Mutating a nanobody against an Hpt domain protein

The target is an Hpt domain protein from Comamonadaceae.

Target sequence: MSQTPQPIYLSIERAMEFIGDANGVLSLLKTLQQTLSDDLPRLQELLDKGEVYAANRILHQLKGFTPVFCVDSLVELVVQVEGMSKHAEASELRTAYAQLSPQLEALRQEVLDHLSRHSAA

Starting nanobody, numbered sequentially along the chain: DVQLVESGGGLVQAGGSLRLSCAASGFTVDDNYMYWGRQAPGKGREWVSFILAYTDLTAYASSVKGRFTISRDNAKNTLYLQMNNLKPEDTALYYCAKVELRGGIPYIDSWGQGTQVTVSS

Here is the predicted structure of the unmutated complex.
């Protein structure tokens, strides 16, 4: 059995420092997996429609959970894009989000991969 | 100024229920990471439950999962802990706390005086 590759964006170590309980981390990761699966396509749709205030609400949620689960580089980018969503026009926000979106999609997959290895354990 | 006031503790028989309240002032509970912790006699402080800023995402210590529910009422700026099926080992002084992230590192910024929960067998 090969070693599991280190995730790029997900930090279980940070989550353990913040929460302090492995089962609590797993429980929250299950909720996070569902939230990312629902919200990332919706965020893209909102930005495509120019719905900047609705996009900001989703970005606010990302700002809330990424410090618990994610490496600093992703947290910083989420904070930056969320901050822009308060005053930028839709085209500017879509351009900024294009840099964030692949990292969030990678995060979503890393969470799913982690859960598949540690489900029920 | 920041204040957290816990209430709702008391003496209850094993198997019973209590709802703890944490009235917050000087900040908005929705904008902050909030948690319940507890300290049993002669033991260190133990985290119980967590609710993330800007979201309804929650986590629980394994010892209370399925029995305790954290929630907040943003209109009343109040955090709750619904505790069901209480056991003698749940006996402790219960605290709510506001957690702040500084550069990605969590700090306990403020916490209340606590409310005593005593579960008799």

All structures and binding changes here are computed predictions, not measurements.

The first variant combines F50L in CDR2 with L101F in CDR3. Both original residues touch target F18, and L101 also meets target P67. It would seem that the pair leaves predicted affinity lower. The replacements keep those partners, but binder Y33 loses its packing against target G64, possibly reflecting a shifted fit. The starting design remains the baseline.

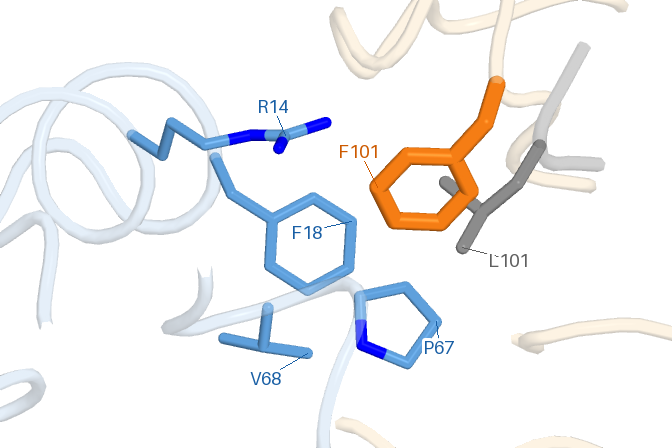
L101F, with the old side chain gray, the new one orange, and target R14, F18, P67 and V68 blue. In every panel, a dashed line is a polar contact in that particular model; the text counts only contacts that most of the models share.

L101F is now paired with L57N in CDR2, where leucine touches target T31 and F65. With these mutations, the modelled hold is about unchanged. N57 keeps only F65, while F101 adds target V68, so loss and gain may cancel. Neither is kept.

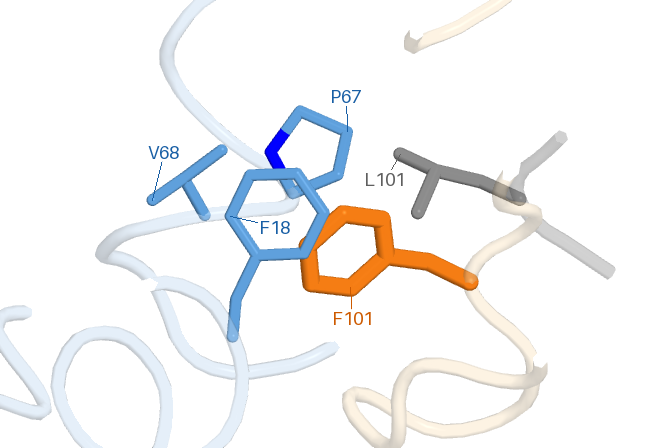
L101F beside target F18, P67 and V68.

Y54N and L57M both alter CDR2, where Y54 lies against target H60, K63 and G64, and L57 against T31 and F65. This variant is predicted to bind more tightly. N54 gives up K63 but hydrogen-bonds to H60, and M57 additionally reaches target L32. The polar bond, the longer flexible side chain, or both could be responsible. Both mutations enter the baseline.

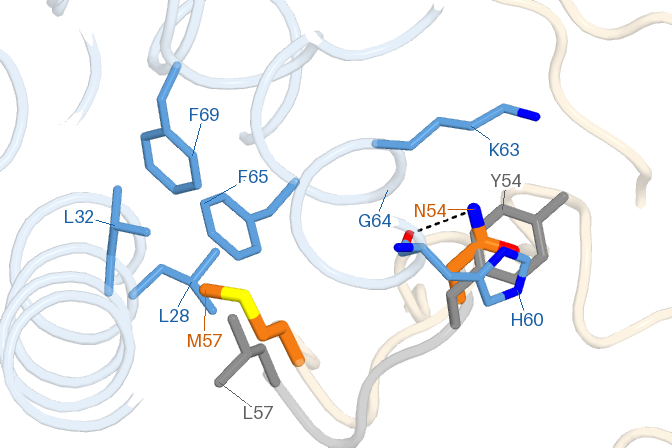
Y54N and L57M among target L32, H60, K63, G64 and F65.

T58V changes a CDR2 residue that grazes target L28, and L101I reshapes the leucine on target F18 and P67. In the modelled complex, the variant binds about as favorably as the baseline. V58 remains peripheral, and I101 adds target V68 without evident benefit. The baseline stands.

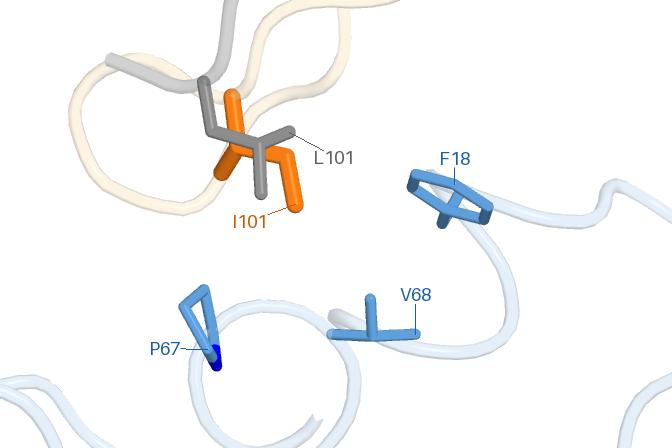
L101I beside target F18, P67 and V68.

D30S replaces a CDR1 residue that brushes target H60, while N54Q lengthens the amide that bonds to H60 and touches target G64. Predicted affinity comes out much lower. S30 has no stable contact, and Q54 keeps the bond but loses G64. The longer amide may fit poorly, or the acid at 30 may matter. Both are dropped.

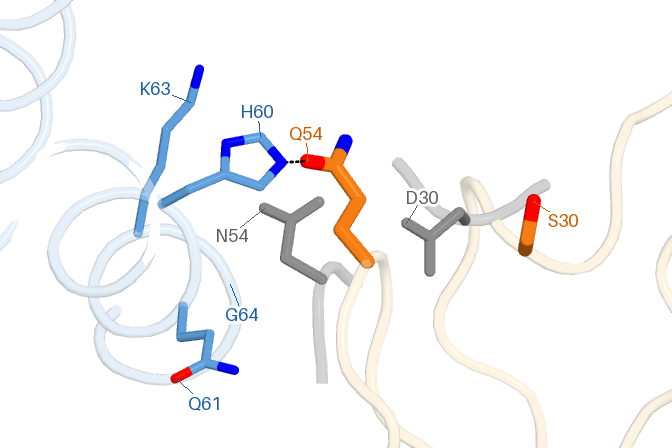
N54Q and D30S near target H60, Q61, K63 and G64.

F50V shrinks the ring lying against target F18 and I19, accompanied by T58V at the edge of target L28. With this pair, the computed hold tightens. V50 touches only F18, and V58 still just grazes L28. Since T58V was earlier part of a neutral pair, relief of crowding at 50 is plausible, though unproven. Both join the baseline.

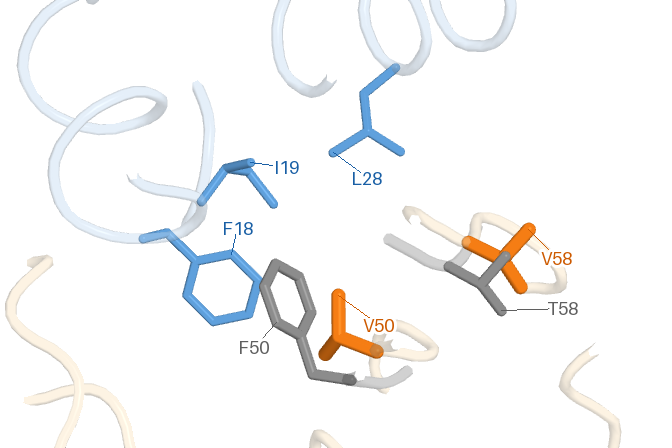
F50V and T58V with target F18, I19 and L28.

Next come Y33F in CDR1 and L52V in CDR2. Y33 touches target F18 and V68 and hydrogen-bonds to the G64 backbone, while L52 meets target F18, F65 and V68. The variant is expected to bind far more loosely. F33 lacks the bonding hydroxyl, V52 retains only F65, and binder V50 and T55 also lose contacts. A missing anchor and thinner hydrophobic packing could each contribute. Neither mutation is kept.

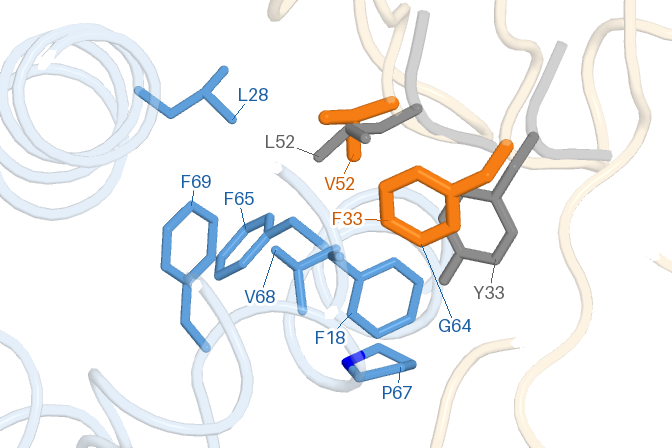
Y33F and L52V among target F18, G64, F65 and V68.

N54L removes the amide bonded to target H60, and M57W replaces the methionine now spanning target L28, T31, L32, F65 and F69. In the prediction, this variant binds about as well as the baseline. L54 rests against target H60, K63 and G64, and W57 trades F69 for target T35. New hydrogen bonds, from binder S62 to target N23 and from the binder G103 backbone to target R14, may offset the lost one. The baseline is retained.

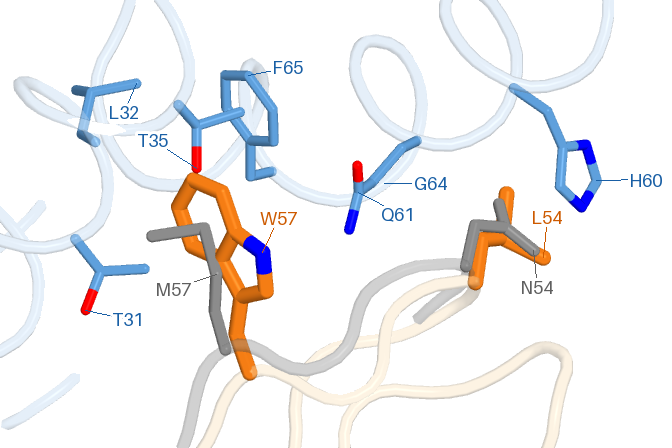
M57W and N54L with target T31, L32, T35, H60, G64 and F65.

M57F puts a different ring in methionine's patch, while L101A trims the leucine on target F18, P67 and V68. Together they appear to lower the computed affinity. F57 gains target T35 and Q61 but loses L28, L32 and F69, and A101 reaches only F18. Reduced hydrophobic coverage at either site is a likely cause. Both are discarded.

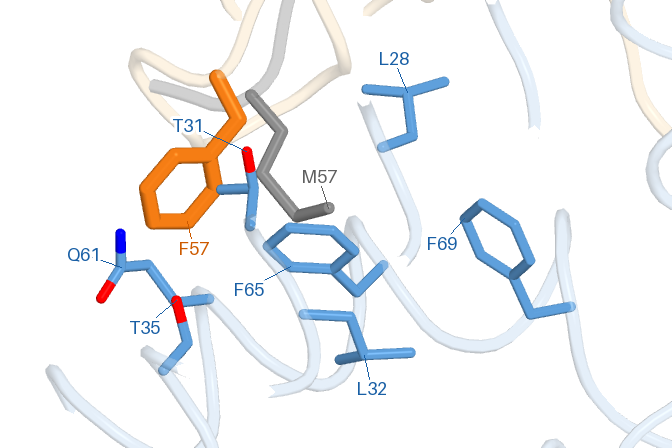
M57F among target L28, L32, T35, Q61, F65 and F69.

L101I returns alongside I105K, also in CDR3. L101 contacts target F18, P67 and V68, whereas I105 has no consistent partner. With these changes, the predicted hold grows tighter. I101 keeps the same neighbors, and K105 lightly touches target E17. Charge attraction may help, as may removing an unused hydrophobic side chain, but neither mutation is tested alone. Both are carried forward.

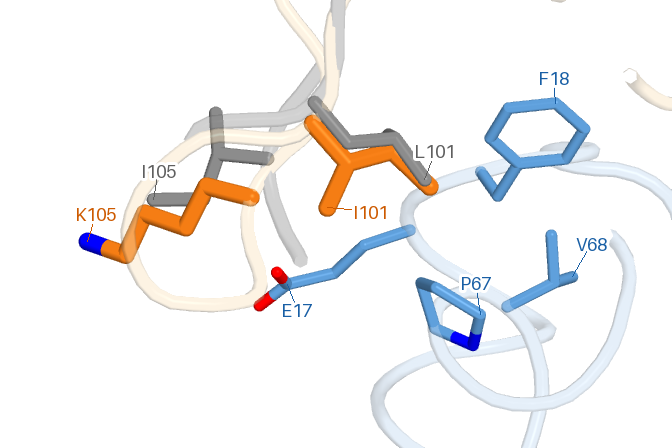
L101I and I105K near target E17, F18, P67 and V68.

V50F and N54Y restore the starting aromatics, replacing the valine on target F18 and the asparagine at target H60 and G64. This binder is predicted to bind more loosely than the baseline. F50 regains target I19 and Y54 regains K63, but the H60 bond disappears, and binder Y33 and T55 lose some packing. The rings may displace their neighbors. Neither is adopted.

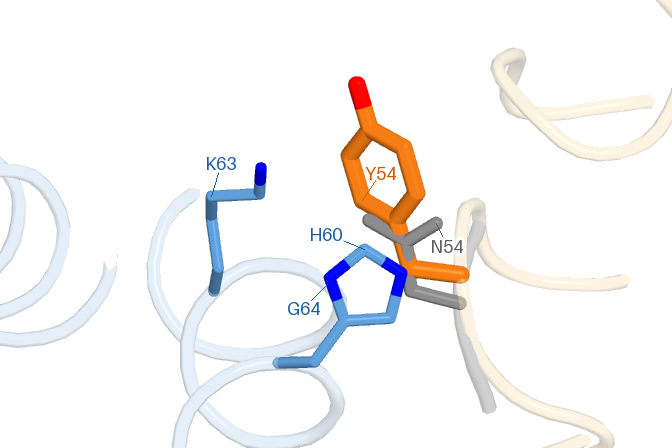
N54Y beside target H60, K63 and G64.

N54Y again replaces the partner of target H60, now with G104D in CDR3, where glycine skims target R14 and E17. In the computed complex, the variant binds less favorably. D104 leans on R14, but the H60 bond is gone, binder T55 loses target F65, and binder M57 loses target F69. The shared N54Y is a reasonable suspect in both declines. The baseline stays.

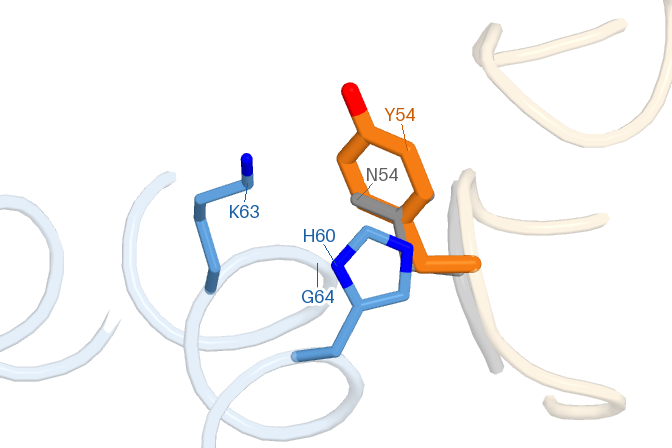
N54Y with target H60, K63 and G64.

N54D makes the partner of target H60 acidic, and M57L returns leucine to the patch around target F65. This seems to leave modelled affinity lower. D54 keeps the hydrogen bond but loses target G64, while L57 loses target L28, L32 and F69. Shorter reach could explain it, although the new charge may contribute. Both are set aside.

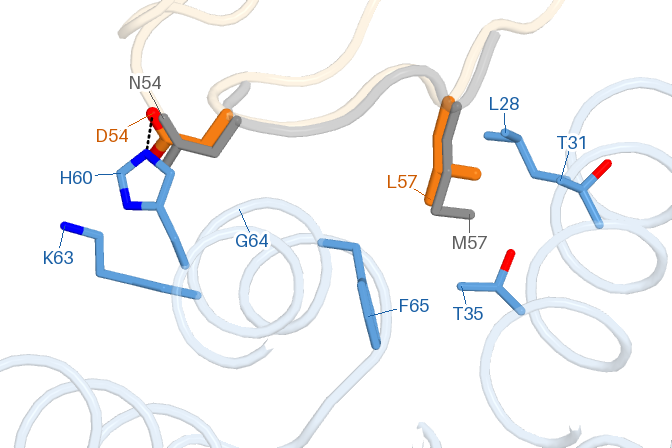
M57L and N54D among target L28, T31, H60, G64 and F65.

L52K replaces the leucine on target F65 and V68, and I101V shortens the isoleucine on target F18, P67 and V68. With this pair, the predicted hold loosens sharply. The binder cannot be placed reliably, so no contacts can explain the result. Burying a charged lysine against hydrophobic residues is a plausible cost. Neither is retained.

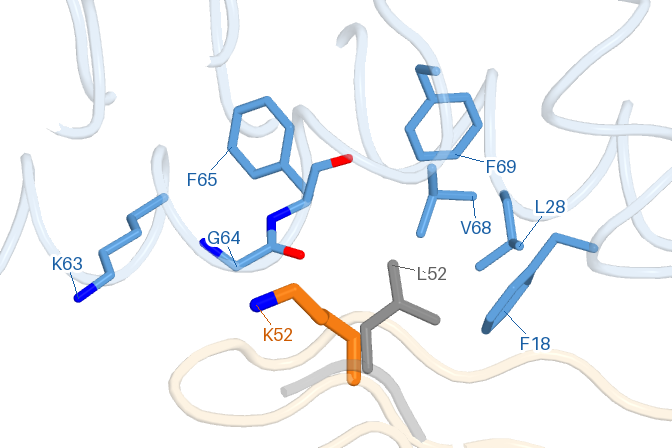
L52K, overlaid on the baseline's pose, near target F18, F65 and V68.

Y33F is paired with A53I in CDR2. Y33 bonds to the target G64 backbone and touches F18 and V68, while A53 only brushes G64. In the model, the variant binds far less favorably. I53 meets target H60 and G64, but the backbone bond vanishes and binder L52 and T55 lose contacts. The missing hydroxyl is again suspect, though bulk at 53 could also disturb the fit. The baseline is unchanged.

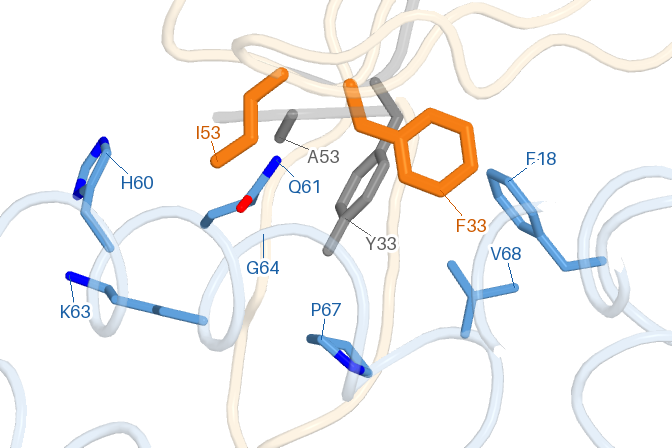
Y33F and A53I with target F18, H60, G64 and V68.

Y33V removes the ring and hydroxyl at target G64, and M57H puts a polar ring in methionine's patch around target F65. Predicted affinity ends up much lower. V33 touches only target F18. H57 hydrogen-bonds to target T35 and keeps T31, but abandons the hydrophobic partners. The new bond probably cannot repay these losses, and both mutations are dropped.

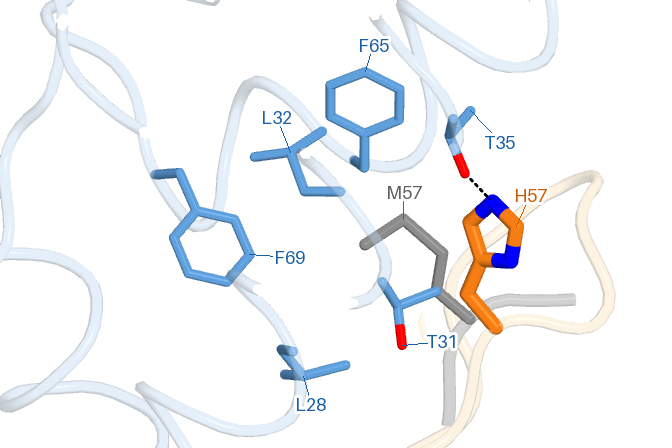
M57H among target L28, T31, L32, T35, F65 and F69.

The best design carries F50V, Y54N, L57M, T58V, L101I and I105K. It is predicted to bind far better than the start, with a confidently modelled interface.

Final sequence: DVQLVESGGGLVQAGGSLRLSCAASGFTVDDNYMYWGRQAPGKGREWVSVILANTDMVAYASSVKGRFTISRDNAKNTLYLQMNNLKPEDTALYYCAKVEIRGGKPYIDSWGQGTQVTVSS

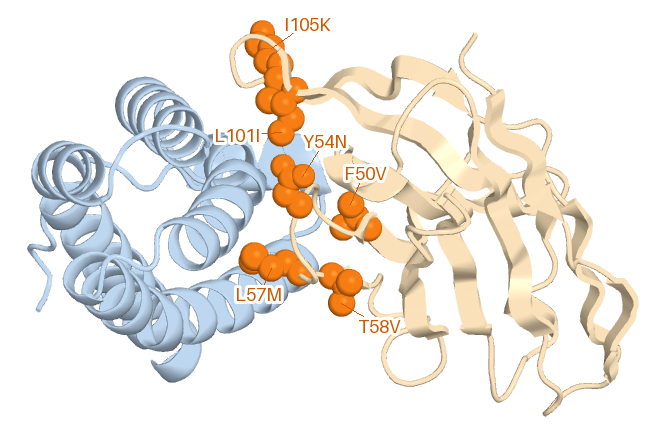
The final complex, with the target pale blue, the binder pale orange and the mutated side chains as orange spheres.

The predictions favor hydrophobic coverage of target F18, F65, P67 and V68, supplied by a compact valine at binder position 50, leucine at 52 and isoleucine or leucine at 101. Flexible methionine at 57 extends that coverage to target L28, L32 and F69. They also favor tyrosine at 33 for its bond to the target G64 backbone, asparagine at 54 beside target H60, and possibly lysine at 105 near target E17. The H60 bond is neither sufficient nor indispensable: variants with Q54 or D54 keep it yet decline, while L54 with W57 holds level without it.

Because the mutations come in pairs, these individual preferences are inferences. The predictions argue against removing the hydroxyl at 33, shortening or charging 52, adding bulk at 53, restoring tyrosine at 54, and giving up hydrophobic reach at 57 and 101.